The target is an anti-sigma factor antagonist from Streptomyces, possibly a single domain of the full protein. The site is a mostly helical surface where nonpolar side chains lie among polar and positively charged ones. Everything here comes from computed structures, so each effect on binding is a prediction rather than a measurement.

Target sequence: MSDLTFTVEASPSGQCVLDVTGDLDLHTAHRLQHTLDGLAFAGGLVIDLSGVTYCDSTGLTALVGAYRRTQAEHTGFALCGTSQELTRIFQIVGIDQIVAMYDTADQASQALRDAAGRAR

Starting nanobody, numbered sequentially rather than by an antibody scheme: QVQLQESGGGLVQAGGSLRLSCAASGSISSILNMGWYRQAPGKLRELVAAIFNDGFAMYADSVKGRFTISRDNAKNTVYLQMNSLKAEDTAVYYCNAVKATSRGLKKYWGQGTQVTVSS

Structure prediction before any mutation:
Amino acid sequence: MSDLTFTVEASPSGQCVLDVTGDLDLHTAHRLQHTLDGLAFAGGLVIDLSGVTYCDSTGLTALVGAYRRTQAEHTGFALCGTSQELTRIFQIVGIDQIVAMYDTADQASQALRDAAGRAR
Amino acid sequence: QVQLQESGGGLVQAGGSLRLSCAASGSISSILNMGWYRQAPGKLRELVAAIFNDGFAMYADSVKGRFTISRDNAKNTVYLQMNSLKAEDTAVYYCNAVKATSRGLKKYWGQGTQVTVSS
Repeated sequence: MSDLTFTVEASPSGQCVLDVTGDLDLHTAHRLQHTLDGLAFAGGLVIDLSGVTYCDSTGLTALVGAYRRTQAEHTGFALCGTSQELTRIFQIVGIDQIVAMYDTADQASQALRDAAGRAR
Repeated sequence: QVQLQESGGGLVQAGGSLRLSCAASGSISSILNMGWYRQAPGKLRELVAAIFNDGFAMYADSVKGRFTISRDNAKNTVYLQMNSLKAEDTAVYYCNAVKATSRGLKKYWGQGTQVTVSS
């Protein structure tokens, strides 16, 4: 039975960190969209995928949707905690060459803070 | 099986424009995205642009603002409009499609088309 749950935290430097746990697939991907609709991420958005156990093409499209939203709002975006399998999927679609990916949320948050400082 | 046919490459002066086309045929119903990669001599193949079925486009930083990817769904064709071309854009350009299959995601490639930008 597919399920997907979320935890929202603010990093010390002001990024919104969204922890995603469970299956990100055709049955659950809409929950990611709805959760993002209720969030403020002016300091940048980090999606922590370390709890994701499965991701299909619908889940992937939802992650691209999150990236698109940050681009429309002119804010930073990063992923972290991707498994080897999920990283390979991103490489197949070419997302790894455009979206920054880090091992941990702390690394991702620091990178977005550093990038925002340079963009000023 | 997906077949990709590129066209539109050639020789162009710096500052000029080219438009590449890539028509997809065969088993195309579950294509997730299509796009363009390029490879210059001695370099790794790199992503230039990709477009998803809903029309969302992503670009490498090196081409943002100069290149535009678009899609004609009726013809299953993607286009790359390349403006303000530079010598650094010289490469073989490859069309790419990613298809969702029962065994996972699969990449398909065209044969490539040469783009040469003279200064």

The first variant puts leucine in place of the binder's Val98, a CDR3 residue resting against target Ile92 and Val93. The modelled interface deteriorates sharply, and the binder has no reliable placement. Leucine reaches farther than valine, so it may overfill a snug space.

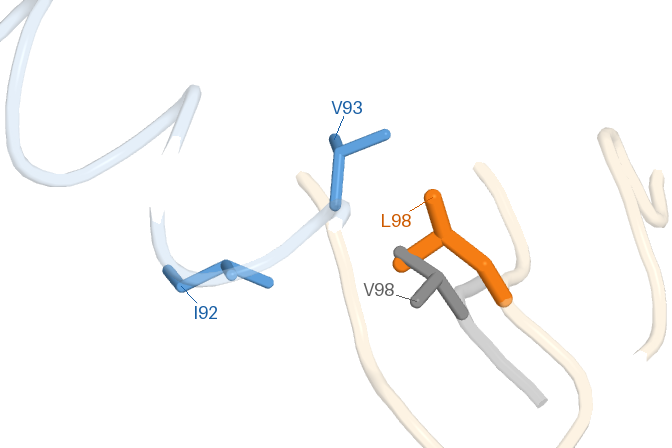
Leucine in place of Val98 near target Ile92 and Val93, with the old side chain gray, the new one orange and target residues blue. The close-ups each come from a single predicted structure, whose polar contacts are dashed; the text goes by what most predictions agree on, which may be fewer bonds.

In CDR2, glycine goes in place of Asp54, which forms a salt bridge with target Arg68. The modelled interface holds about level, and the edit is not kept. Glycine makes no lasting contact, but binder Phe52 gains target Ile95, while binder Phe56 trades Tyr67 for Thr61 and Gly65. Either the bridge contributes little or this repacking offsets its loss.

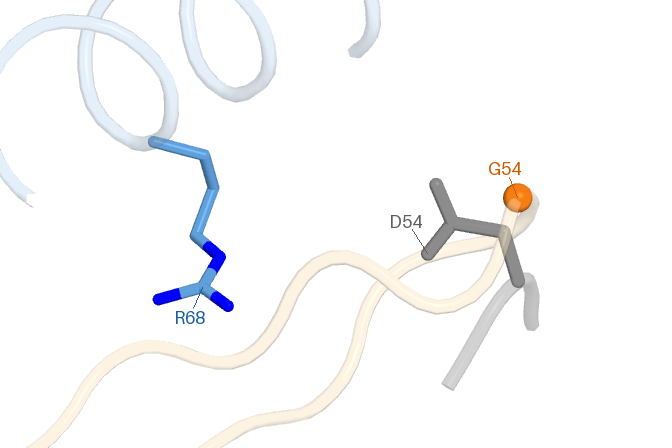
Glycine in place of Asp54, with target Arg68.

Next comes isoleucine in place of CDR3's Leu105, which lies against target Ile92. The modelled interface deteriorates. Isoleucine meets target Leu60 instead, perhaps because branching next to the backbone redirects the side chain or constrains the loop.

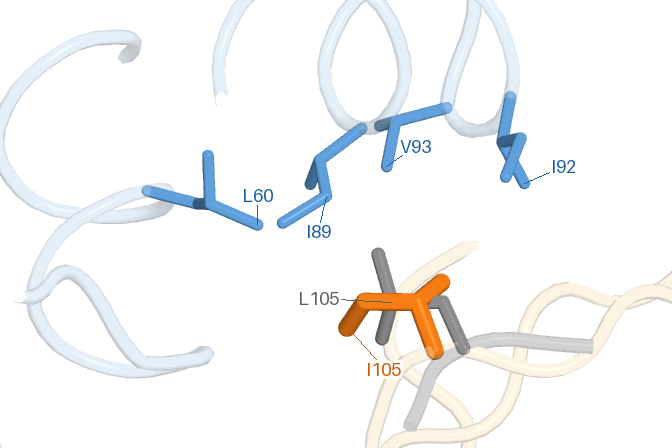
Isoleucine in place of Leu105, with target Leu60, Ile89, Ile92 and Val93.

Another variant has tyrosine in place of Asn33, the CDR1 residue that hydrogen-bonds to the backbone of target Val93. Here the modelled interface deteriorates severely, leaving the binding geometry uncertain. The ring is probably hard to fit where a small amide sat.

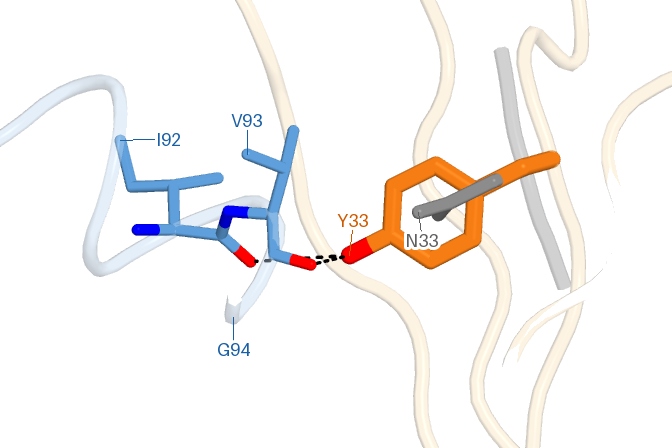
Tyrosine in place of Asn33, with target Ile92, Val93 and Gly94.

Arginine is tried in place of CDR2's Phe56, whose ring contacts target Val64, Tyr67 and Arg68. The modelled interface deteriorates greatly, and no dependable complex emerges. Losing the flat nonpolar ring is a likely cause, and a positive charge beside Arg68 may add to the cost.

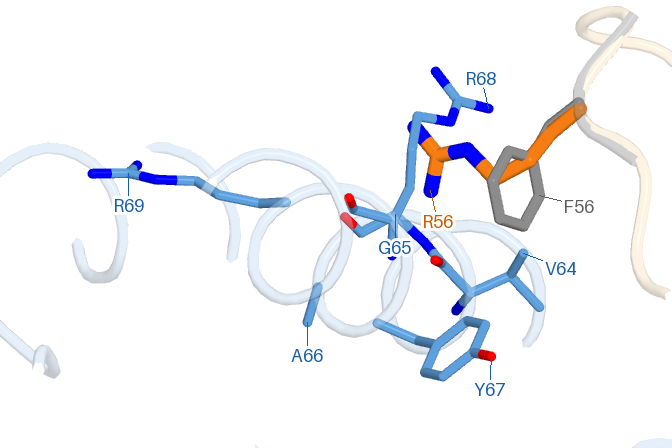
Arginine in place of Phe56, overlaid on the earlier pose, with target Val64 through Arg69.

Back in CDR1, leucine goes in place of Asn33, the hydrogen-bond partner of target Val93's backbone. The modelled interface improves, and this variant becomes the working design. Leucine nestles against Val93, although binder Leu105 loses its hold on target Ile92. A nonpolar side chain of roughly asparagine's shape seems to be worth more here than the hydrogen bond.

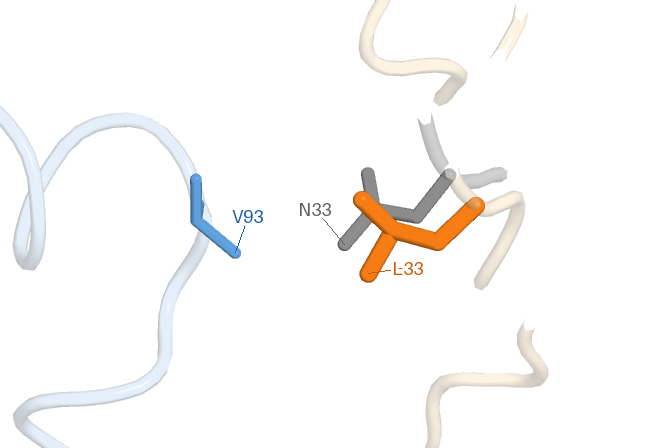
Leucine in place of Asn33, with target Val93.

The next edit is methionine in place of Leu105, which now only grazes target Ser57, Leu60, Ile89, Ile92 and Val93. The modelled interface is essentially unchanged, so leucine stays. Methionine settles against Ser57, Leu60, Ile89 and Val93, but the cost of ordering its flexible chain may cancel the extra contact.

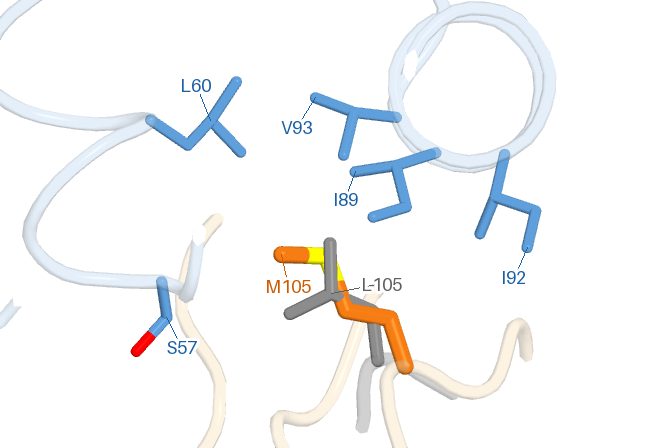
Methionine in place of Leu105, with target Ser57, Leu60, Ile89, Ile92 and Val93.

Further along CDR3, valine goes in place of Lys107, which leans on target Ile92 and hydrogen-bonds to its backbone. The modelled interface shows no clear change, and the edit is set aside. Valine keeps the Ile92 contact without the hydrogen bond, and binder Leu105 returns to Ile92. That bond appears dispensable.

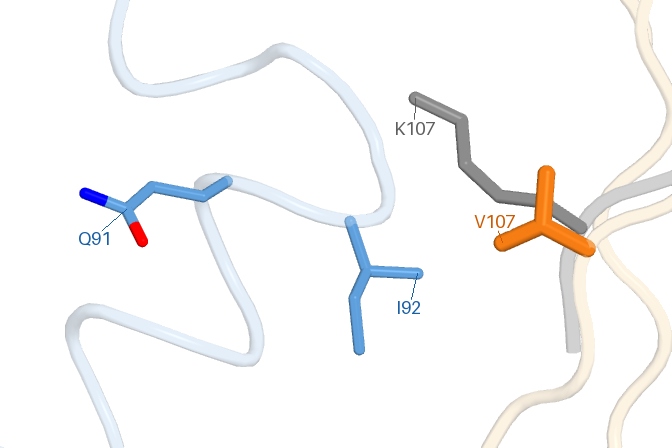
Valine in place of Lys107, with target Gln91 and Ile92.

In CDR2, arginine is tried in place of Tyr59, which only brushes target Ile98. This leaves the modelled interface much as it is, and tyrosine is retained. Arginine is just as marginal a contact, though binder Leu105 again reaches target Ile92. The position is probably too peripheral to matter much.

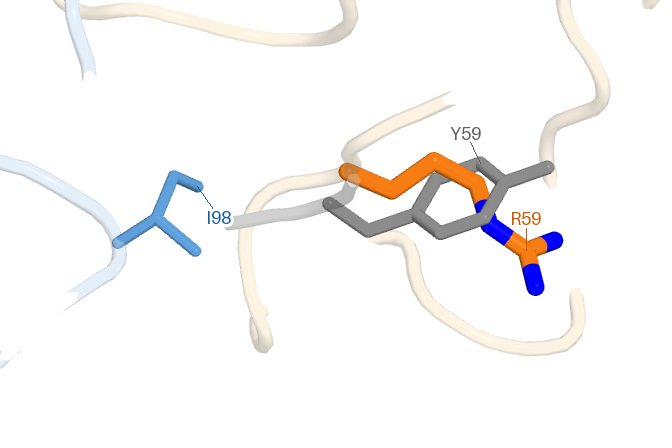
Arginine in place of Tyr59, with target Ile98.

Glutamate then goes in place of Lys107, with its side-chain contact and backbone hydrogen bond to target Ile92. The modelled interface improves, and the edit joins Leu33 in the working design. Glutamate lies against Ile92 without the hydrogen bond, and binder Leu105 regains Ile92. Valine does the same without benefit, so the contacts do not explain the gain. Negative charge may suit a site that includes target Arg88, but no new salt bridge appears.

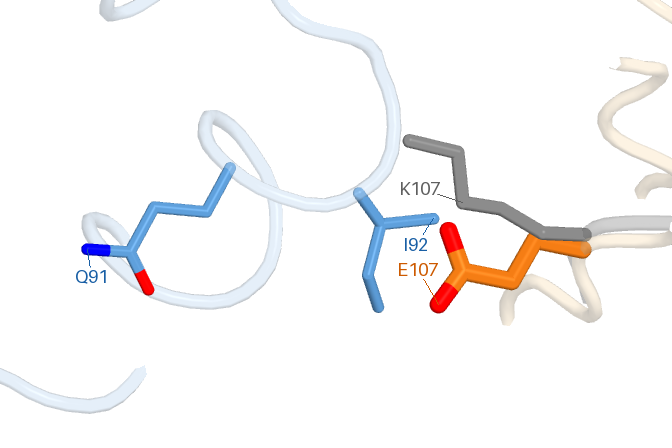
Glutamate in place of Lys107, with target Gln91 and Ile92.

On this background, isoleucine goes in place of Leu105, which once more rests on target Ile92. The modelled interface deteriorates heavily, with no trustworthy arrangement of the two proteins. Since methionine is tolerated and isoleucine loses on both backgrounds, branching beside the backbone is a likelier problem than size.

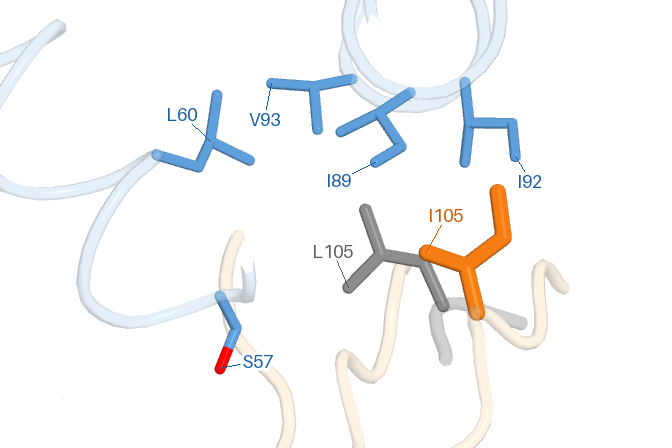
Isoleucine in place of Leu105, overlaid on the earlier pose, with target Ser57, Leu60, Ile89, Ile92 and Val93.

Isoleucine is also tried in place of Phe56, the ring spanning target Val64, Tyr67 and Arg68. The modelled interface deteriorates sharply, and the binder's position becomes unclear. Isoleucine is nonpolar and uncharged, which suggests that this patch needs the ring's breadth as well as its hydrophobicity.

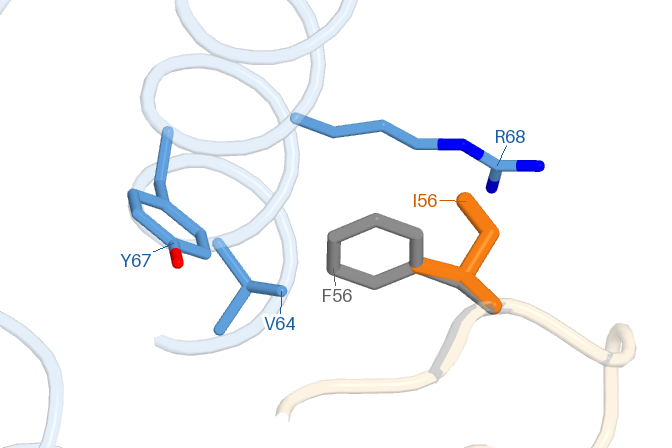
Isoleucine in place of Phe56, overlaid on the earlier pose, with target Val64, Tyr67 and Arg68.

Nearby in CDR2, tryptophan goes in place of Phe52, which touches target Val64. The modelled interface improves, and the working design takes on Trp52 alongside Leu33 and Glu107. The larger ring keeps Val64 and extends to target Leu60 and Val93, probably covering nonpolar surface that phenylalanine leaves unused.

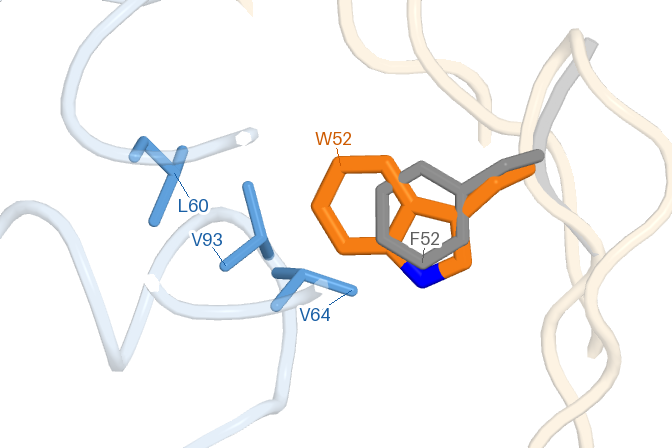
Tryptophan in place of Phe52, with target Leu60, Val64 and Val93.

The following variant has tyrosine in place of Leu33, which sits against target Val93. The modelled interface deteriorates. Tyrosine both contacts Val93 and hydrogen-bonds to its backbone, yet these apparently fail to repay the cost of accommodating a ring.

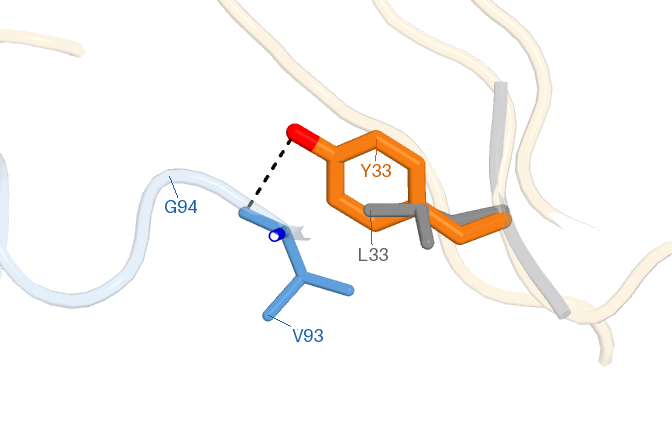
Tyrosine in place of Leu33, with target Val93 and Gly94.

Valine goes in place of Phe56, again the partner of target Val64, Tyr67 and Arg68. The modelled interface deteriorates drastically, and no convincing binding mode is found. Like arginine and isoleucine, valine lacks the broad aromatic face that this patch seems to require.

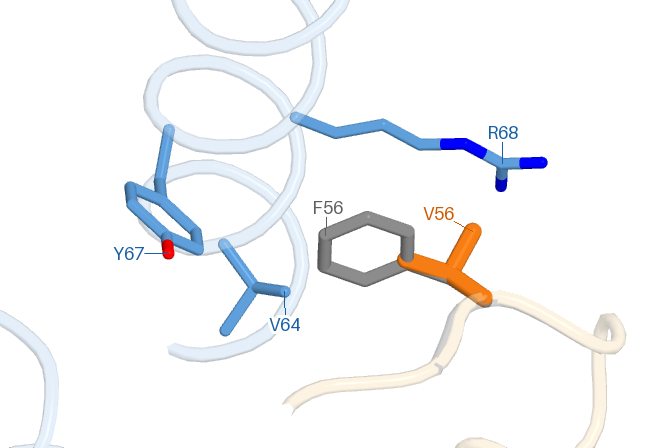
Valine in place of Phe56, overlaid on the earlier pose, with target Val64, Tyr67 and Arg68.

Phenylalanine is tried in place of Leu33, the nonpolar neighbor of target Val93. The modelled interface deteriorates steeply. The ring still touches Val93 and binder Trp52 gains target Ile95, but binder Met58 loses Tyr67 and Ile95. Its bulk plausibly disturbs the surrounding packing, without the hydrogen bond that may soften tyrosine's penalty on the same background.

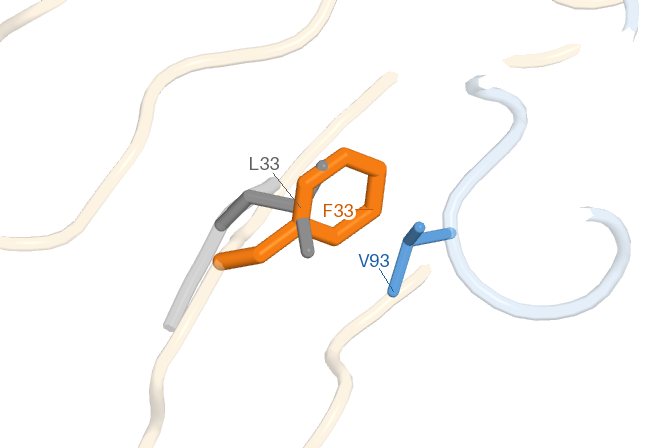
Phenylalanine in place of Leu33, with target Val93.

The best design overall carries leucine in place of Asn33, tryptophan in place of Phe52 and glutamate in place of Lys107. Its modelled interface is confidently placed and improves greatly on the starting one.

Final sequence: QVQLQESGGGLVQAGGSLRLSCAASGSISSILLMGWYRQAPGKLRELVAAIWNDGFAMYADSVKGRFTISRDNAKNTVYLQMNSLKAEDTAVYYCNAVKATSRGLKEYWGQGTQVTVSS

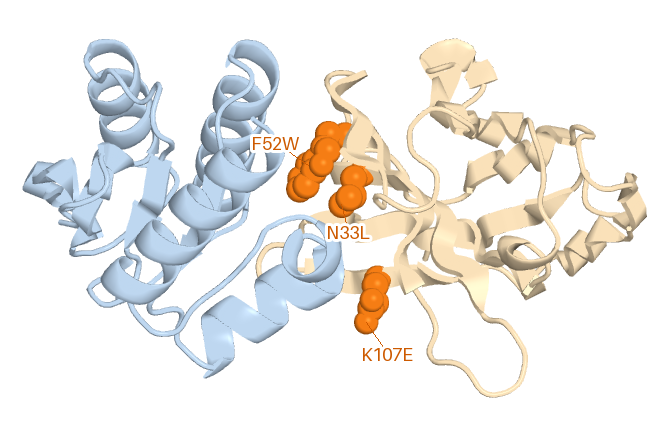
The whole final complex, with the target pale blue, the binder pale orange and the side chains that differ from the start as orange spheres.

For this target, the predictions favor closely fitted nonpolar packing. In the binder's CDR2, that means tryptophan at 52 to span target Leu60, Val64 and Val93, and phenylalanine at 56 against Val64, Tyr67 and Arg68. Around target Ile92 and Val93, they favor aliphatic binder residues: leucine at 33, valine at 98, and leucine or methionine at 105. Glutamate is preferred at 107, for reasons that remain uncertain.

Binder Leu47, in the framework, contacts target Gly94, Gln97 and Ile98 and forms a backbone hydrogen bond to Gln97, while binder Met58 meets Tyr67, Ile95 and Ile98. Neither is varied, so their preferences are unknown. The Asp54 salt bridge and the original hydrogen bonds at 33 and 107 all look expendable. The predictions argue against aromatic rings at 33, leucine at 98, isoleucine at 105, and giving up the ring at 56.